# Mutating a minibinder against a ribosomal subunit interface protein

The target is a ribosomal subunit interface protein from the Parcubacteria group. Its binding site spans one face of a helix, the loop that follows it, and neighboring strands, including one at the N-terminus.

Target sequence: MVVDIKGTNLELTPALKKYATEKIASLVKFYPGLIQARIELERTTKHHHKGEVWRAESNISGPQHLFRAEAMANDIYAAIDAMKDELKRELQALKEKRARFVRRARRAKVGR

The starting design is a 71-residue minibinder: NSSEEERDRLYDRLVQALARFSFAYSRGDREEMRRQIDELKIIVRLLEALGDEDVEAFKENVRYLEEAARQ

Here is the predicted structure of the unmutated complex.
Amino acid sequence: MVVDIKGTNLELTPALKKYATEKIASLVKFYPGLIQARIELERTTKHHHKGEVWRAESNISGPQHLFRAEAMANDIYAAIDAMKDELKRELQALKEKRARFVRRARRAKVGR
Amino acid sequence: NSSEEERDRLYDRLVQALARFSFAYSRGDREEMRRQIDELKIIVRLLEALGDEDVEAFKENVRYLEEAARQ
């Protein structure tokens, strides 16, 4: 999986790039078919409740699926964590659905 | 389980190789991109020896990285 990061109204320090890249790349553990991730990290000028002006968004593509998540937080690292956790839940759900399908296919073959 | 621990270590190596590839890709460092592709191939072969269910998907991911490196 190739991870590409865009920053909007914030400085993309090496530490921030590393944090976001490693967090998103780790999602391949839950769905190995992930091909490309495009991450946007932003300090937004739009007001949100509780001063959550930091936004993290990703669009991750696999062969047959597109996964998108977005999170706002009071700091950019917290926004990245929340975004990654949402994607993790989506990917785990899809992987479990696939595992159930494979188990049913095996039973169908044996039951014949 | 030691087999489960080995799989987890291989997954951590895989994540690090993907991150290093992404950094190399962003700066056009083709030599480093190739080194990380070679590392990924080694990791996938080790996962295959462990019977990991996702090996074919990892192989497809490596093919995608090879194509990206040519662009």

The binder's helix 1 lies against the target's helix and N-terminal strand, while its helix 3 meets the loop around target P32 and the N-terminus. All structures and outcomes here come from a model that predicts and scores interfaces, not from measurement. Each step mutates the best design so far, called the reference, and is compared with it.

## Step 1: N to W at position 61

With N to W at position 61, the design ranks far lower. N61, in helix 3, hydrogen-bonds to the backbone of target M1, P32 and L34. The variant cannot be placed reliably, but tryptophan is probably too bulky and cannot reproduce the amide's bonding.

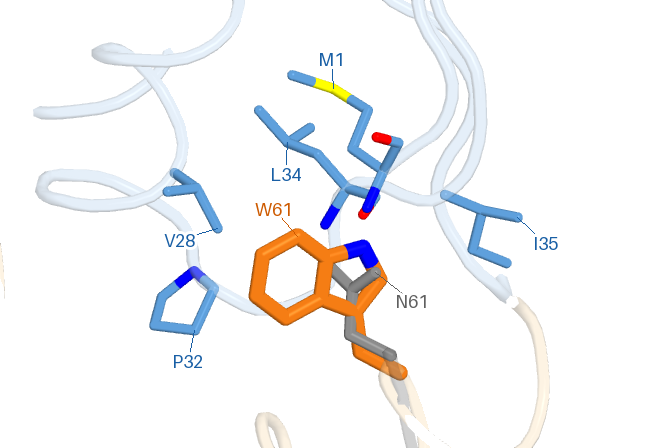
N to W at position 61, overlaid on the reference pose, with the old side chain gray, the new one orange, and target residues, including M1, P32 and L34, blue. Throughout, dashed lines are the polar contacts of just the one model drawn; the discussion ignores those that don't recur across predictions.

## Step 2: F to L at position 23

Changing F to L at position 23 gives a far better predicted binder, which becomes the reference. Both side chains reach from helix 1 to target K17, K18 and T21, and binder A19 now touches target E22. The smaller leucine may let the helices settle together more comfortably.

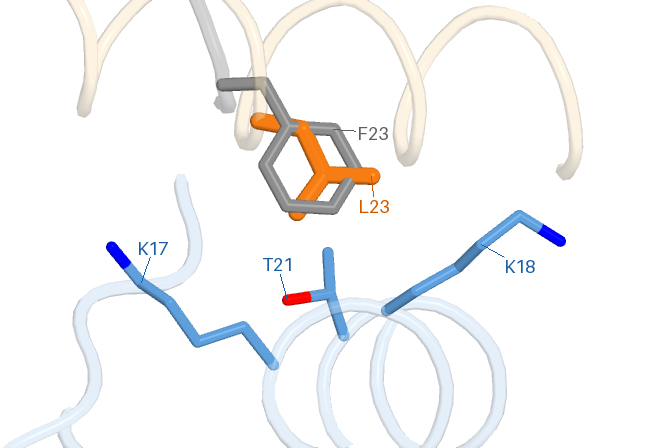
F to L at position 23, beside target K17, K18 and T21.

## Step 3: D to Y at position 54, Y to M at position 64

Together, D to Y at position 54 and Y to M at position 64 are far inferior by the score. Loop residue 54 still touches target P32 but loses its salt bridge to target K95. In helix 3, methionine keeps target I35 but loses V2. Either loss could matter.

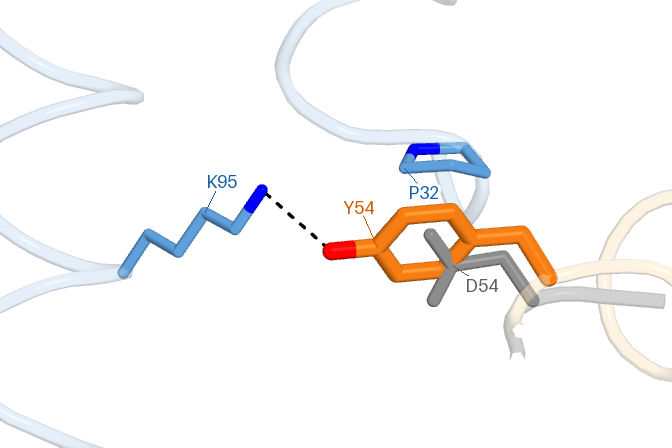
D to Y at position 54, with target P32 and K95.

## Step 4: A to L at position 19

The mutation A to L at position 19 ranks lower. This helix 1 residue extends its reach from target E22 to K18 and T21. However, binder S22 loses its hydrogen bond to the target's V3 backbone, and binder L23 leaves target K17. The extra bulk may wedge the helix away.

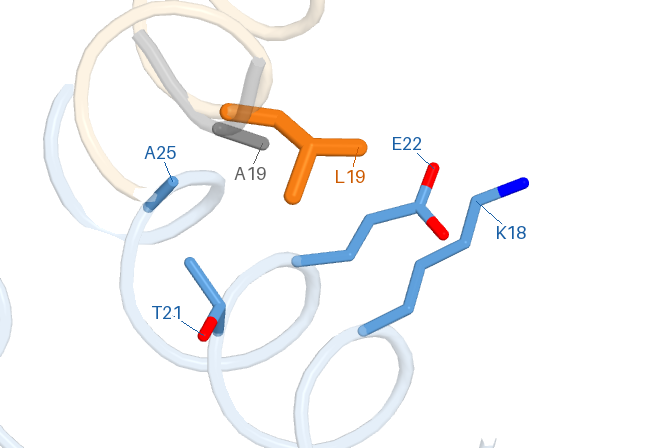
A to L at position 19, facing target K18, T21, E22 and A25.

## Step 5: V to A at position 15

A poorer predicted binder results from V to A at position 15. Valine, in helix 1, nestles against target A25, S26 and K29, whereas alanine only grazes the first two. Valine's branches appear to fill useful space.

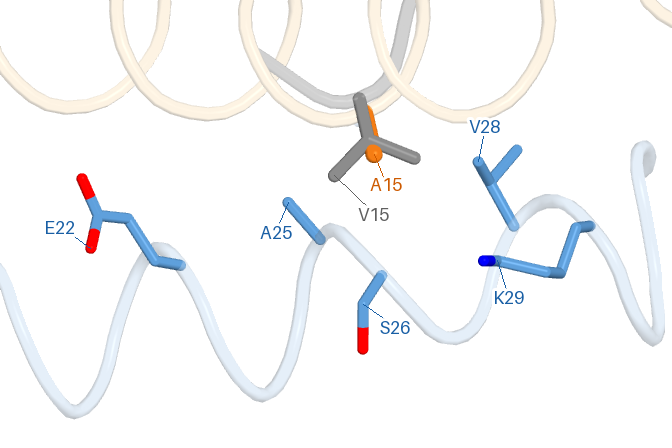
V to A at position 15, near target A25, S26 and K29.

## Step 6: L to E at position 23

Mutating L to E at position 23 ranks far lower. Packing against target K17, K18 and T21 dwindles to a faint contact with K18. Lysines might seem to invite an acid, but their long hydrocarbon stems can also serve as a nonpolar surface, which seems to matter more here.

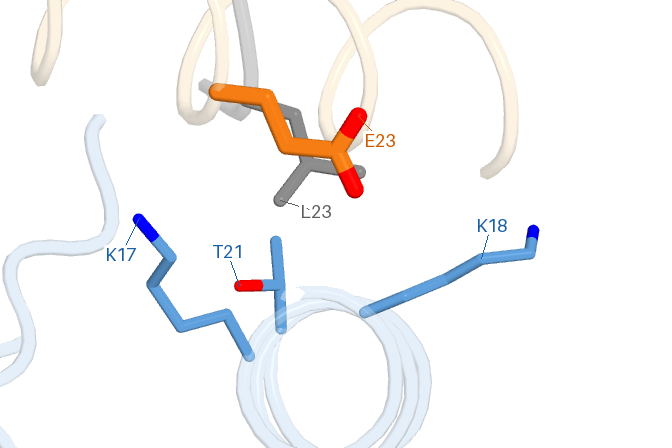
L to E at position 23, with target K17, K18 and T21.

## Step 7: L to E at position 14, L to V at position 23

Combining L to E at position 14 with L to V at position 23 makes a far poorer predicted binder. In the reference, L14 of helix 1 skims target V28, and L23 rests on the target helix. The variant's placement is too uncertain to show whether the new charge or the shorter side chain is responsible.

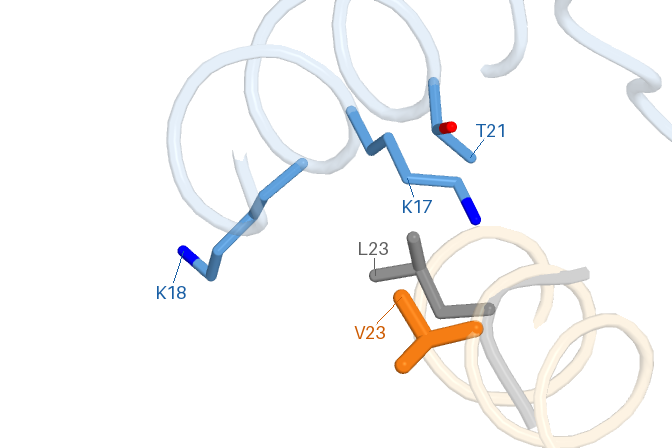
L to V at position 23, overlaid on the reference pose beside target K17, K18 and T21.

## Step 8: A to V at position 68

The design with A to V at position 68 ranks higher and becomes the reference. Neither residue at this helix 3 position touches the target consistently, so contacts do not explain the gain.

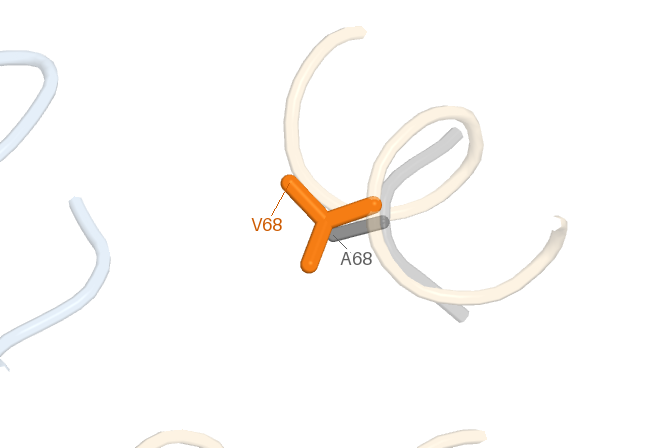
A to V at position 68, with no target residue close enough to draw.

## Step 9: D to A at position 54

Changing D to A at position 54 is inferior by the score. In this reference, D54 leans on target P32 without the earlier salt bridge. Alanine hardly reaches that proline, and binder N61 loses its bond to it, although binder F58 gains target V28. Reduced packing is a likelier cause than lost charge.

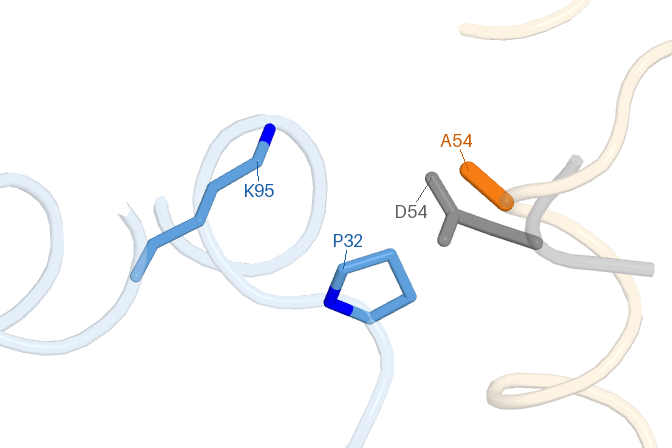
D to A at position 54, near target P32 and K95.

## Step 10: L to V at position 23, N to L at position 61

With L to V at position 23 and N to L at position 61, the design ranks far lower. Valine merely brushes target T21, and leucine's side chain cannot make N61's hydrogen bonds. Binder S22 gains a bond to the target's M1 backbone, but both mutated sites loosen, and their effects cannot be separated.

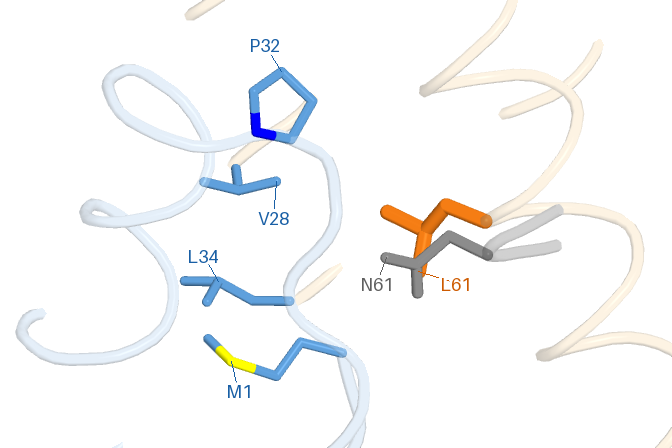
N to L at position 61, among target M1, V28, P32 and L34.

## Step 11: L to R at position 14, F to M at position 58

Pairing L to R at position 14 with F to M at position 58 is far inferior by the score. Arginine bonds to the backbone of target P32, which methionine touches from helix 3 as phenylalanine did. Binder S22 and D54 gain polar links to target M1 and R98, but binder F21, L23 and A57 lose target V2, K17 and P32, respectively. The new polar contacts apparently cannot offset the lost packing.

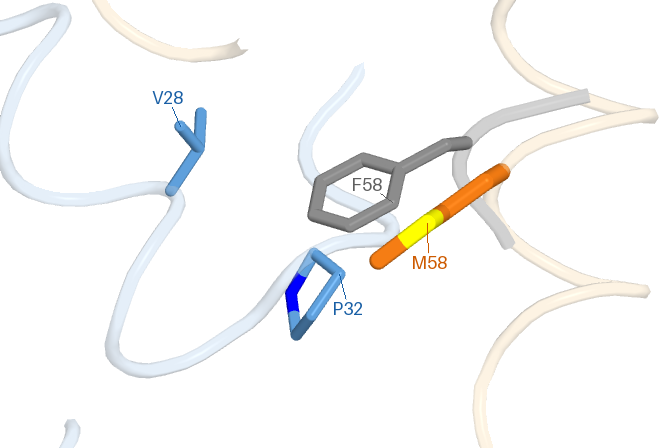
F to M at position 58, beside target V28 and P32.

## Step 12: D to W at position 54

After D to W at position 54, the design ranks about the same, so the reference keeps aspartate. Tryptophan preserves packing on target P32, though binder A57 and N61 lose their contact and hydrogen bond with it, respectively. A negative charge here seems dispensable.

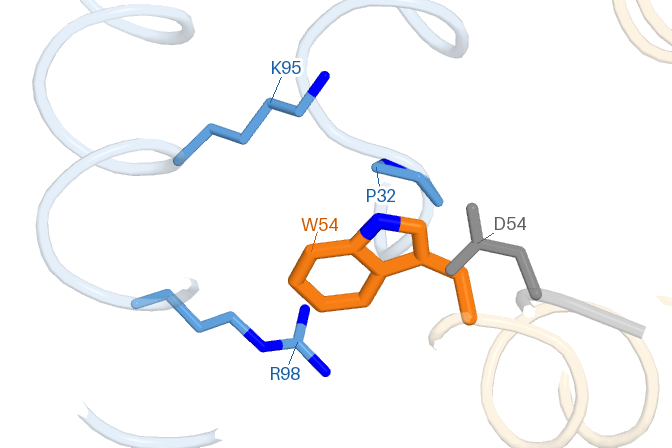
D to W at position 54, with target P32, K95 and R98.

## Step 13: A to V at position 19, A to P at position 57

Together, A to V at position 19 and A to P at position 57 give a better predicted binder, and both enter the reference. Valine touches target T21 as well as E22, while proline, early in helix 3, stays against target P32. Binder Y25 and L65 gain packing on target D4 and V2, and binder S26 hydrogen-bonds to target K17. In exchange, binder L23 loses target T21, and binder N61 its bond to target P32. The interface seems to shift subtly, and neither mutation can be credited alone.

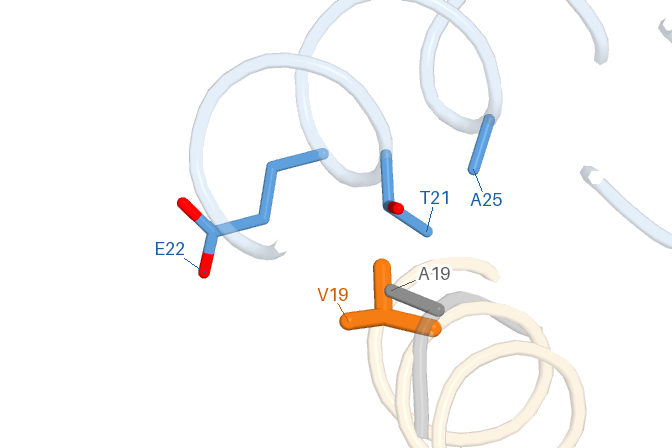
A to V at position 19, facing target T21, E22 and A25.

## Step 14: D to A at position 54, N to I at position 61

The variant with D to A at position 54 and N to I at position 61 ranks far lower. Alanine again scarcely meets target P32. Isoleucine trades the remaining backbone bond, to target M1, for packing on target G33, and binder Y25 loses target D4. Alanine alone cost less in step 9, suggesting that isoleucine adds to the damage.

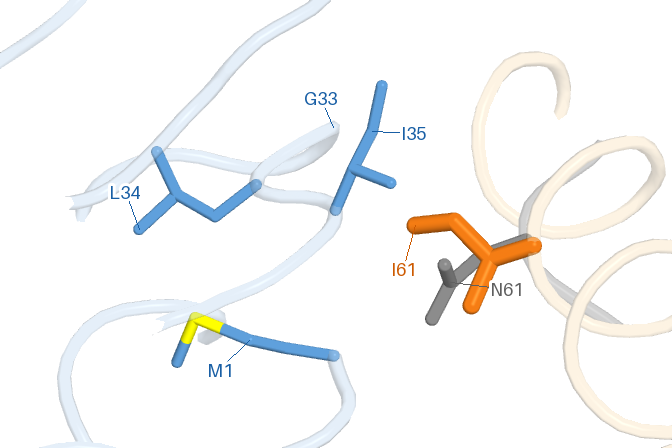
N to I at position 61, near target M1, G33, L34 and I35.

## Step 15: L to V at position 18, N to I at position 61

A far poorer predicted binder comes from L to V at position 18 with N to I at position 61. Residue 18, in helix 1, switches from target V28 to M1, and isoleucine makes only glancing contacts. Binder Y64 gains target V2, but binder Y25 and S26 lose target D4 and K17. The missing amide is again a plausible cause, though valine may contribute.

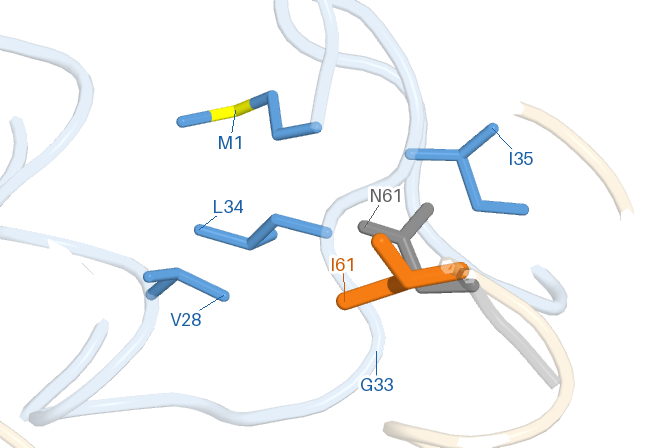
N to I at position 61, with target M1, V28, G33 and L34.

## Step 16: L to K at position 14, V to F at position 19

Introducing L to K at position 14 and V to F at position 19 is far inferior by the score. The original residues lie by target V28 and by target T21 and E22, respectively, and no dependable complex emerges for the variant. Phenylalanine may crowd a spot where leucine already fared poorly, but lysine could also be at fault.

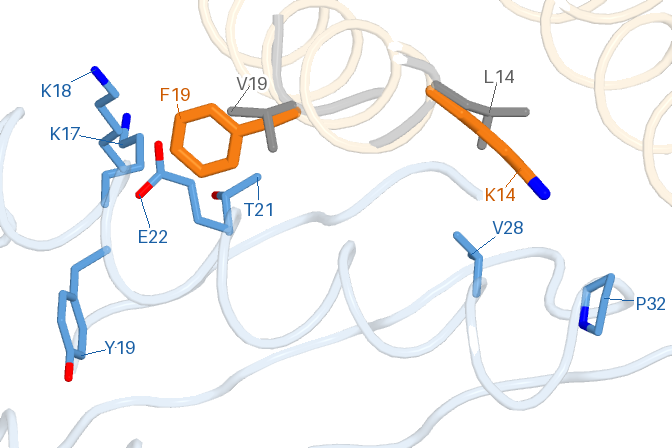
V to F at position 19 and L to K at position 14, overlaid on the reference pose near target T21, E22, V28 and P32.

## Step 17: P to L at position 57

Mutating P to L at position 57 leaves the ranking essentially unchanged, and proline stays. Contact moves from target P32 to G33, so the proline ring does not appear essential.

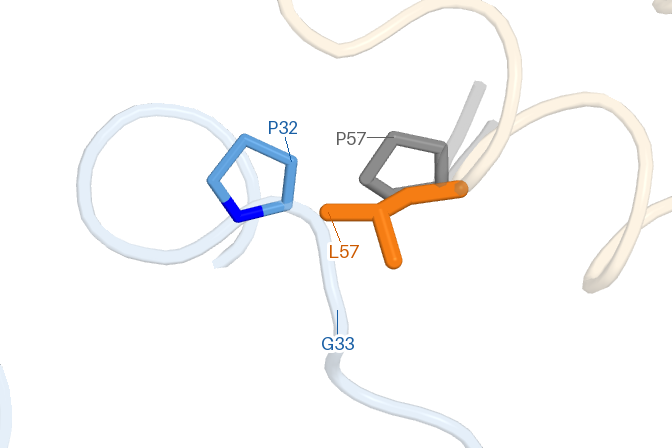
P to L at position 57, beside target P32 and G33.

## The final design

The best design carries A to V at position 19, F to L at position 23, A to P at position 57 and A to V at position 68. It is a far better predicted binder than the start, with a confidently modelled interface.

Final sequence: NSSEEERDRLYDRLVQALVRFSLAYSRGDREEMRRQIDELKIIVRLLEALGDEDVEPFKENVRYLEEVARQ

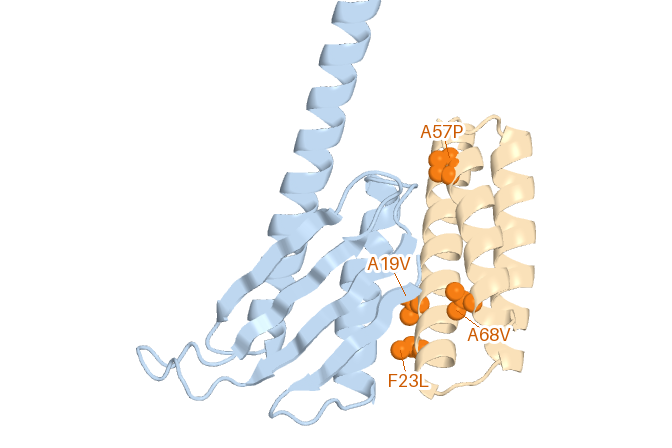
The final complex, with the target pale blue, the binder pale orange and the mutated side chains as orange spheres.

## What this target wants from a binder

Along the target helix, the predictions favor moderately sized nonpolar side chains: valine at binder position 15, leucine at 23, and a compact residue at 19, where valine succeeds alongside proline at 57. They disfavor shrinking 15 to alanine, enlarging 19 to leucine, or placing an acid at 23.

Near the target's N-terminus and loop, they favor asparagine at binder position 61, which can bond to exposed backbone. Every variant with a hydrophobic replacement ranks far lower, although only tryptophan is tested alone. Binder F21, S22 and Y25 hold the target's N-terminal strand in the model, but their preferences are untested.

Around target P32 there is more freedom: binder position 54 accepts aspartate or tryptophan better than alanine, and 57 accepts proline or leucine. Valine is favored at 68 despite lacking a steady contact. Charge at 14 looks risky, though that evidence comes only from paired mutations.